Shaping a minibinder against Mu-like prophage protein gpG

The surface we want to cover on Mu-like prophage protein gpG includes an exposed strand edge, a largely hydrophobic patch between helices, and the loops around them.

Here is the target sequence: MANIKVTVDDKAVSQRLQLLLQVVEKPRPLMLQVAETLHAQSMAMFEQQGFPANSWPSLRPSTIRSRSRAGHWPGKILQVTGRLAASVTPASGDDFAQIGSNLVYAAIQHLGGNIKRQGQVRLRTDRQGNLMKRGNLATFARRSHKQAVARAVNYSIVIRPRPFLPVTDNQQLNKPAFEAVMGVLNDAFMKSR

And here is our starting binder, 63 residues long: MEEIEVNKDRLYKAYKYDFFTVEQYPGPGKYIIFALDLSKEGLKKKIKELMEKEEKEEKEEKK

A model of the two together, with the target as the first chain:
Amino acid sequence: MANIKVTVDDKAVSQRLQLLLQVVEKPRPLMLQVAETLHAQSMAMFEQQGFPANSWPSLRPSTIRSRSRAGHWPGKILQVTGRLAASVTPASGDDFAQIGSNLVYAAIQHLGGNIKRQGQVRLRTDRQGNLMKRGNLATFARRSHKQAVARAVNYSIVIRPRPFLPVTDNQQLNKPAFEAVMGVLNDAFMKSR
Amino acid sequence: MEEIEVNKDRLYKAYKYDFFTVEQYPGPGKYIIFALDLSKEGLKKKIKELMEKEEKEEKEEKK
Repeated sequence: MANIKVTVDDKAVSQRLQLLLQVVEKPRPLMLQVAETLHAQSMAMFEQQGFPANSWPSLRPSTIRSRSRAGHWPGKILQVTGRLAASVTPASGDDFAQIGSNLVYAAIQHLGGNIKRQGQVRLRTDRQGNLMKRGNLATFARRSHKQAVARAVNYSIVIRPRPFLPVTDNQQLNKPAFEAVMGVLNDAFMKSR
Repeated sequence: MEEIEVNKDRLYKAYKYDFFTVEQYPGPGKYIIFALDLSKEGLKKKIKELMEKEEKEEKEEKK
């Protein structure tokens, strides 16, 4: 305070300094705006992911045709995406803004990973109960096979990342979100009158 | 039983900007939250820099 050299003749500078200091001391309204901005950016990412090329890169043409004939394409995909989009929640406090989702599997959708599951399979056996093998691999039993045994198996499903929050792999805001957040911050700091 | 294993390379990372930090809260494996944590010290420093810059520009205009 005593080290700030502001003259009495410059009221516009003194008023601007007081406004800037008020933002620093009470940034809660600013953080609310930032959180709402992050939410809007996440919604924009969901709209972008609705592109056929982005939303269904691994779908085969036969699957697309089947879903279209059943009336599920693209409405079914939008419903699944809509549940995830609706789960995205902004929050803010005195010195933070946040965006996230507590929906089951939200983290693995954004980040990717593996889902490890345990199930049972029926394996073919001979009459003595020995596994029937093709090479070194056991053979799955159809429902009609009379000589089979149930075995517990562990397997994993690989999930590719499908980012829906406006943060990159390096924890940077994506470019549109960074510009939007900086616009909110700059308006709060650089507003003259 | 299902076990969810999120990509480990993307956990517990933060990026520091001039007056805020973006952080991830990985939670118990199902949640995902990103927080922008404002640095009041960074804001105060930025304001001092802006005031010093404006004062220097005024002196240059007066020669």

All the structures and binding effects here come from a model that predicts structure, and none from a laboratory experiment. Each variant is made from the best binder so far, the working design, and compared with it.

We begin with Y31→L in the binder's third strand, where the tyrosine rests against target N102. Predicted binding is sharply reduced, and the variant cannot be placed reliably on the target. One possibility is that a branched, purely hydrophobic side chain makes a poor neighbor for the polar asparagine.

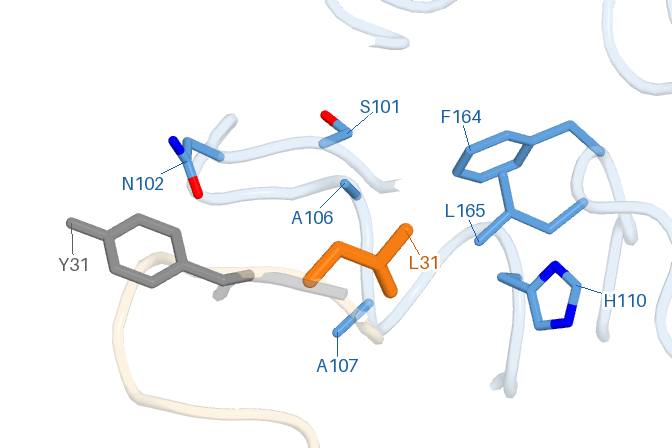
Y31→L near target S101, N102 and A106, with the old side chain gray, the new one orange and target residues blue. The close-ups each come from a single predicted structure, whose polar contacts are dashed; the description keeps to bonds found in a majority of the models.

Next is Y17→F, in a binder loop. This tyrosine hydrogen-bonds to the backbone of target L173 and leans on F178. The substitution is predicted to diminish binding, and the binder's position becomes uncertain. Phenylalanine keeps the ring but lacks the hydroxyl, so the hydrogen bond is the likely loss.

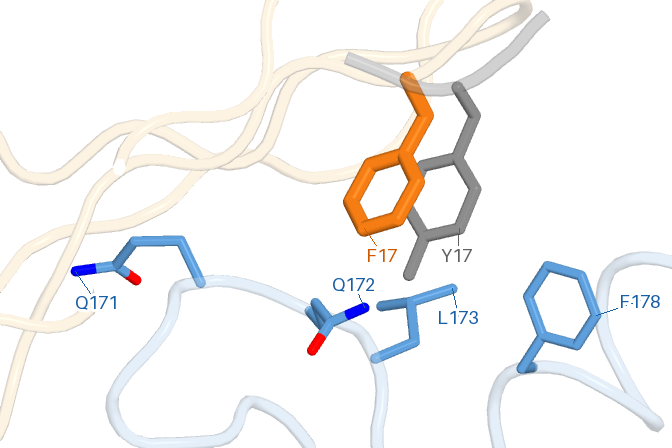
Y17→F, overlaid on the working design's pose, near target Q172, L173 and F178.

Now take F20→W together with V22→E. Both original residues touch target L173, and the valine, in the second strand, also meets target V167 and Q171. Predicted binding is reduced, with no dependable arrangement to inspect. The larger ring may crowd the site, or the charge may sit badly among hydrophobic neighbors; we cannot separate the two.

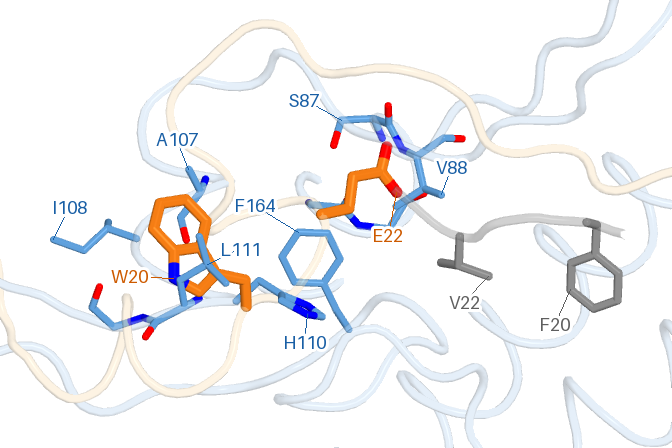
F20→W and V22→E, overlaid on the working design's pose, with target residues including A107, H110, L111 and F164.

A35→P changes a third-strand alanine that only grazes target A97 and Q98. Here predicted binding is greatly reduced, and no trustworthy complex emerges. The binder residues on either side form backbone hydrogen bonds with the target's strand, and proline, with its constrained backbone and missing amide hydrogen, probably distorts this stretch.

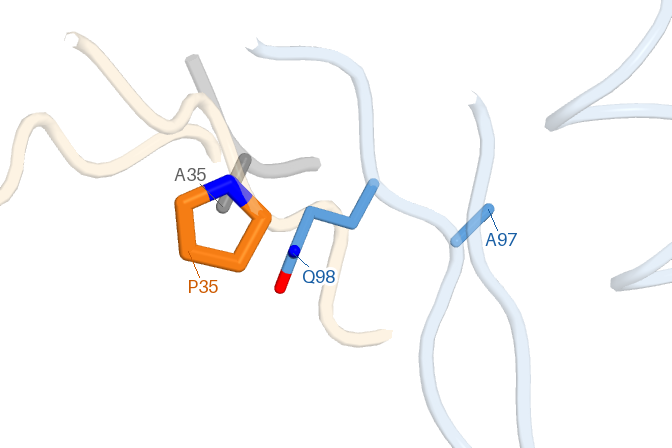
A35→P beside target A97 and Q98.

One position along is L36→R. The leucine pairs its backbone with target A97 and lays its side chain against target L173. Arginine is predicted to diminish binding severely. Its contacts are uncertain, but burying a charge in this hydrophobic spot is plausibly costly.

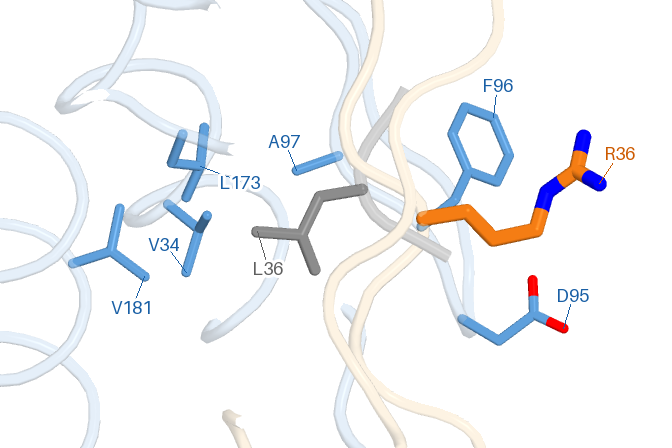
L36→R among target V34, A97, L173 and V181.

The next variant combines I33→F and L38→I. Binder I33 touches target Q98, while binder L38, in a loop, contacts target P27, M31 and D95 and shares a backbone hydrogen bond with D95. Predicted binding is much reduced, and the model finds no convincing placement. Extra bulk on the strand or branching near the loop's backbone could be responsible, but neither is tested alone.

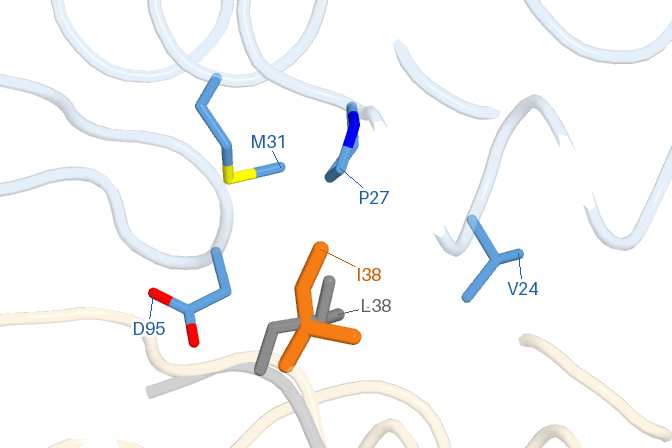
L38→I near target V24, P27, M31 and D95.

Consider K30→G with Y31→E, at the start of the third strand. The lysine's backbone bonds to target A107, and the tyrosine lies against target N102. Predicted binding is improved, and this becomes the working design. G30 and E31 preserve both interactions, while the binder's N-terminal loop loses its contacts with target Y105 and a hydrogen bond to Q171. The contacts do not explain the gain. Glutamate may suit the polar neighbor better than leucine does, or glycine may relax the backbone, but neither can take the credit alone.

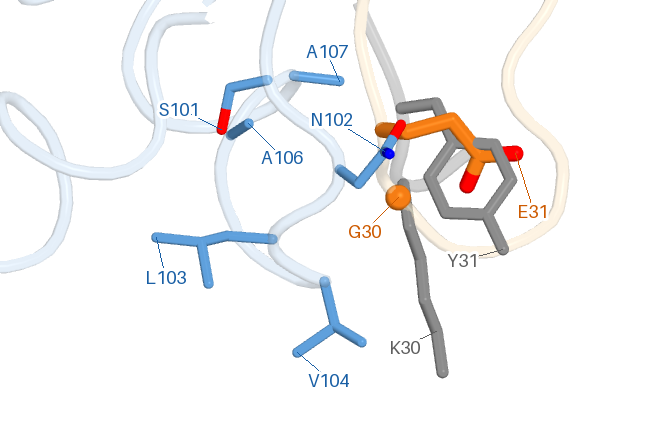
K30→G and Y31→E near target S101, N102 and A107.

In the binder's helix, we try I47→F, where the isoleucine touches target L20. This is predicted to boost binding, so we carry it forward. The ring reaches target L20, V23, V24, L185 and F189, apparently filling a hydrophobic hollow between helices that isoleucine cannot span. Elsewhere, binder L36, K46 and M51 gain contacts with target L38, L185 and F189, respectively.

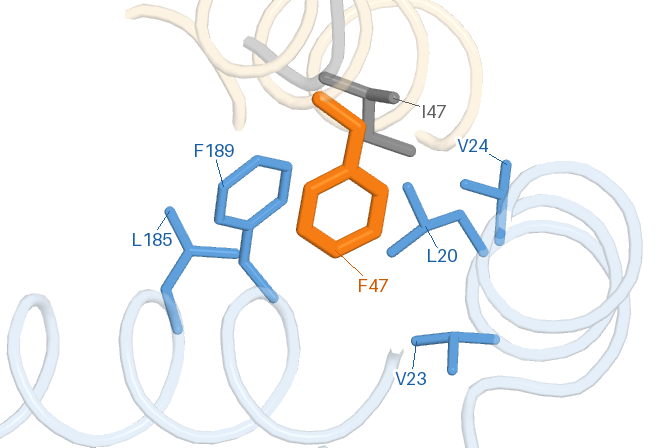
I47→F among target L20, V23, V24, L185 and F189.

A35→S returns us to the alanine that brushes target A97 and Q98. Predicted binding is essentially unchanged, and alanine stays. Serine does settle against Q98, to no evident benefit. Set beside the proline result, this suggests that a small residue is acceptable provided it preserves the strand.

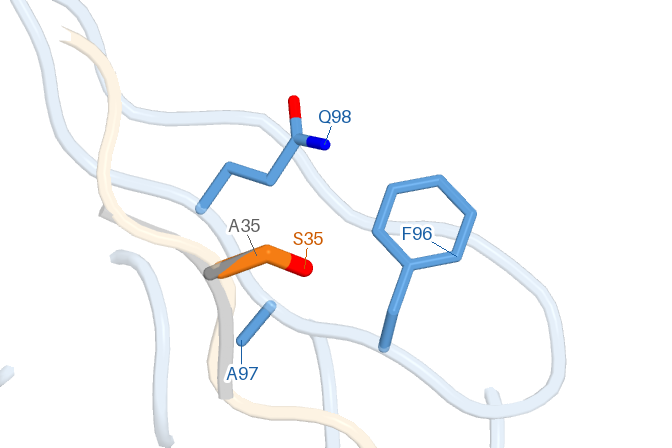
A35→S beside target F96, A97 and Q98.

With K44→L, we replace a helix lysine lying along target L21 and V24. Predicted binding is about the same, so the working design keeps lysine. Leucine touches the same residues, and binder I4 and E54 pick up contacts with target Y105 and R193. The hydrocarbon stem of lysine probably already supplies what this spot can use.

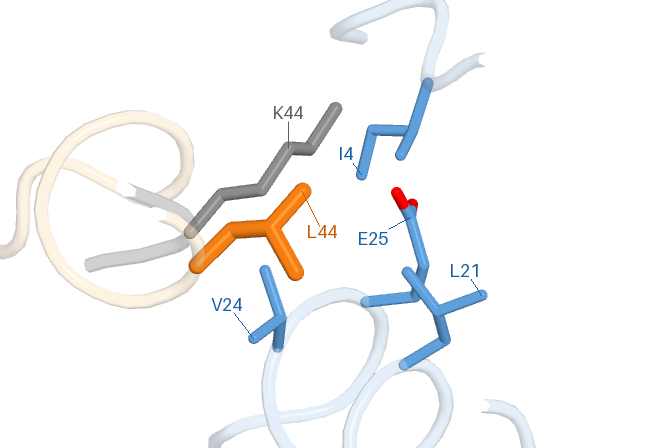
K44→L near target L21, V24 and E25.

L38→F revisits the binder's loop leucine beside target P27, M31 and D95. It leaves predicted binding roughly unchanged and is not kept. The backbone bond to D95 survives and the ring meets target M31 and V34, while binder F20 gains target M182. However, binder K40 loses target E25 and P27, and binder K46 loses target L185, so gains and losses may cancel.

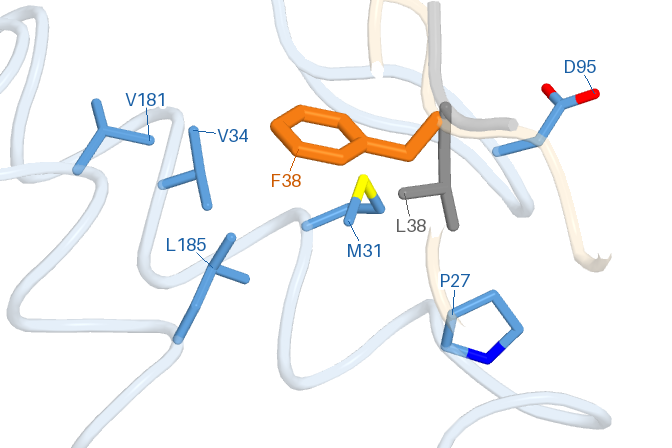
L38→F near target P27, M31, V34 and D95.

Along the helix is E54→W. The glutamate forms salt bridges with target R16 and R193 and touches F189. Predicted binding is reduced. Tryptophan still lies against both arginines but cannot pair with their charges, which likely accounts for the drop. Nearby packing suffers too: binder K46 and F47 lose target L185, and F47 also loses V23.

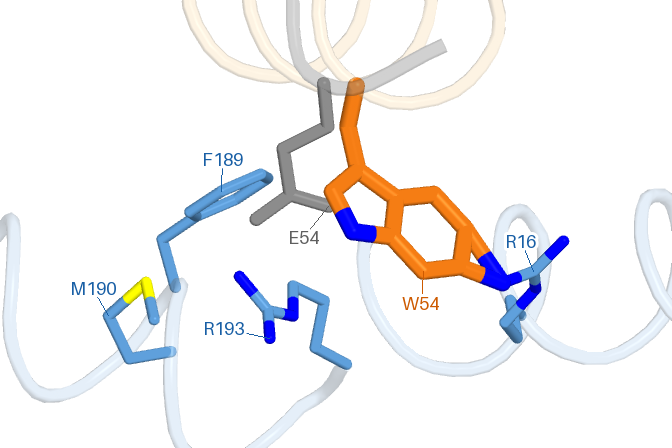
E54→W near target R16, F189 and R193.

M51→F changes a helix methionine in contact with target L17, L20 and F189. There is no appreciable change in predicted binding, and methionine remains. The ring keeps L17 and F189 and trades L20 for target R16, seemingly an even exchange.

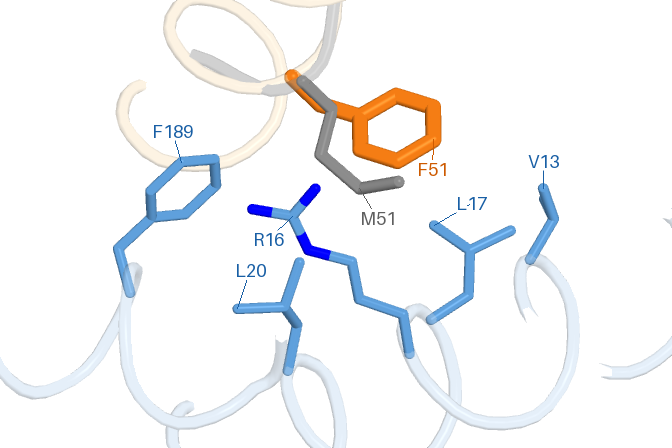
M51→F near target R16, L17, L20 and F189.

In the first strand, Y15→N replaces a tyrosine lying across target Q171 and Q172. The substitution is predicted to diminish binding. Asparagine keeps Q171 and hydrogen-bonds to the backbone of target N170, but gives up Q172, while binder V22 loses target L173. The new bond apparently does not repay the loss of the ring's broad surface.

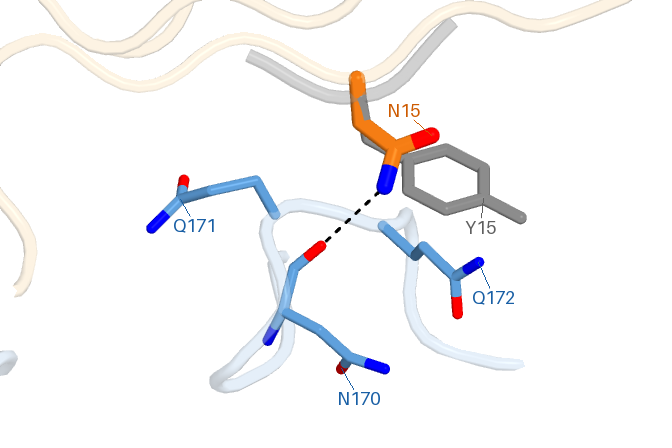
Y15→N beside target N170, Q171 and Q172.

P26→I alters a second-strand proline that makes no consistent contact with the target. Predicted binding is improved, and the substitution joins the working design. Isoleucine reaches target A107. Binder F20, L36 and L38 gain target M182, V181 and L185, respectively, although binder V22 slips off target L173 and binder L38 loses its packing against target P27 and D95. The benefit may come from the new hydrophobic contact, a more regular strand, or both.

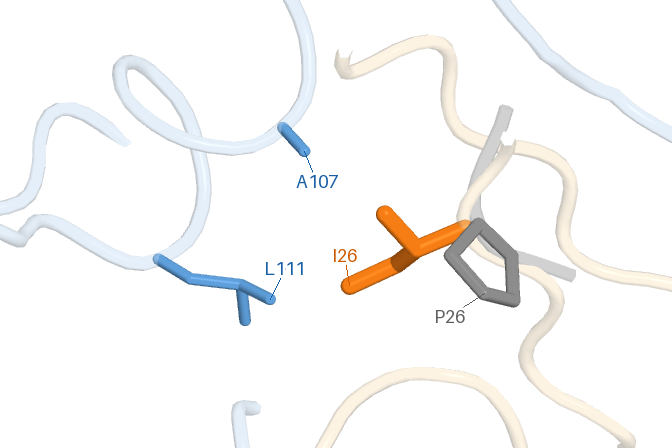
P26→I near target A107 and L111.

The best design overall carries P26→I, K30→G, Y31→E and I47→F, and its predicted binding is greatly improved over the start, with a confidently modelled interface.

Its sequence is: MEEIEVNKDRLYKAYKYDFFTVEQYIGPGGEIIFALDLSKEGLKKKFKELMEKEEKEEKEEKK

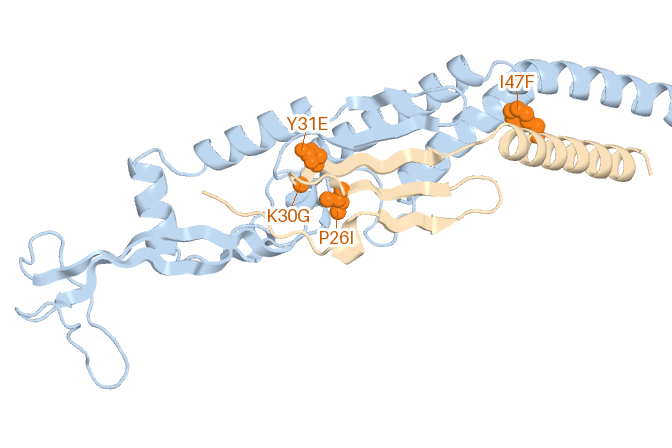
The final complex, with the target pale blue, the binder pale orange and side chains that differ from the start as orange spheres.

So what does this target want? The predictions favor a binder strand whose backbone, at positions 32, 34 and 36, pairs with target S101, I99 and A97, with hydrophobic side chains at those positions and glycine and glutamate together at 30 and 31. They favor isoleucine at binder position 26, an aromatic ring at 47 between the target's helices, and an acid at 54 facing its arginines. Along the target loop from Q171 to L173, they favor binder tyrosines at 15 and 17, apparently for the ring of one and the hydroxyl of the other.

Binder positions 35, 38, 44 and 51 allow some variation without a predicted gain. What to avoid is proline within the pairing strand, arginine at 36, leucine alone at 31, and the combinations F20→W with V22→E and I33→F with L38→I. Added bulk seems to help where it reaches unfilled hydrophobic surface, and to hurt where it displaces salt bridges.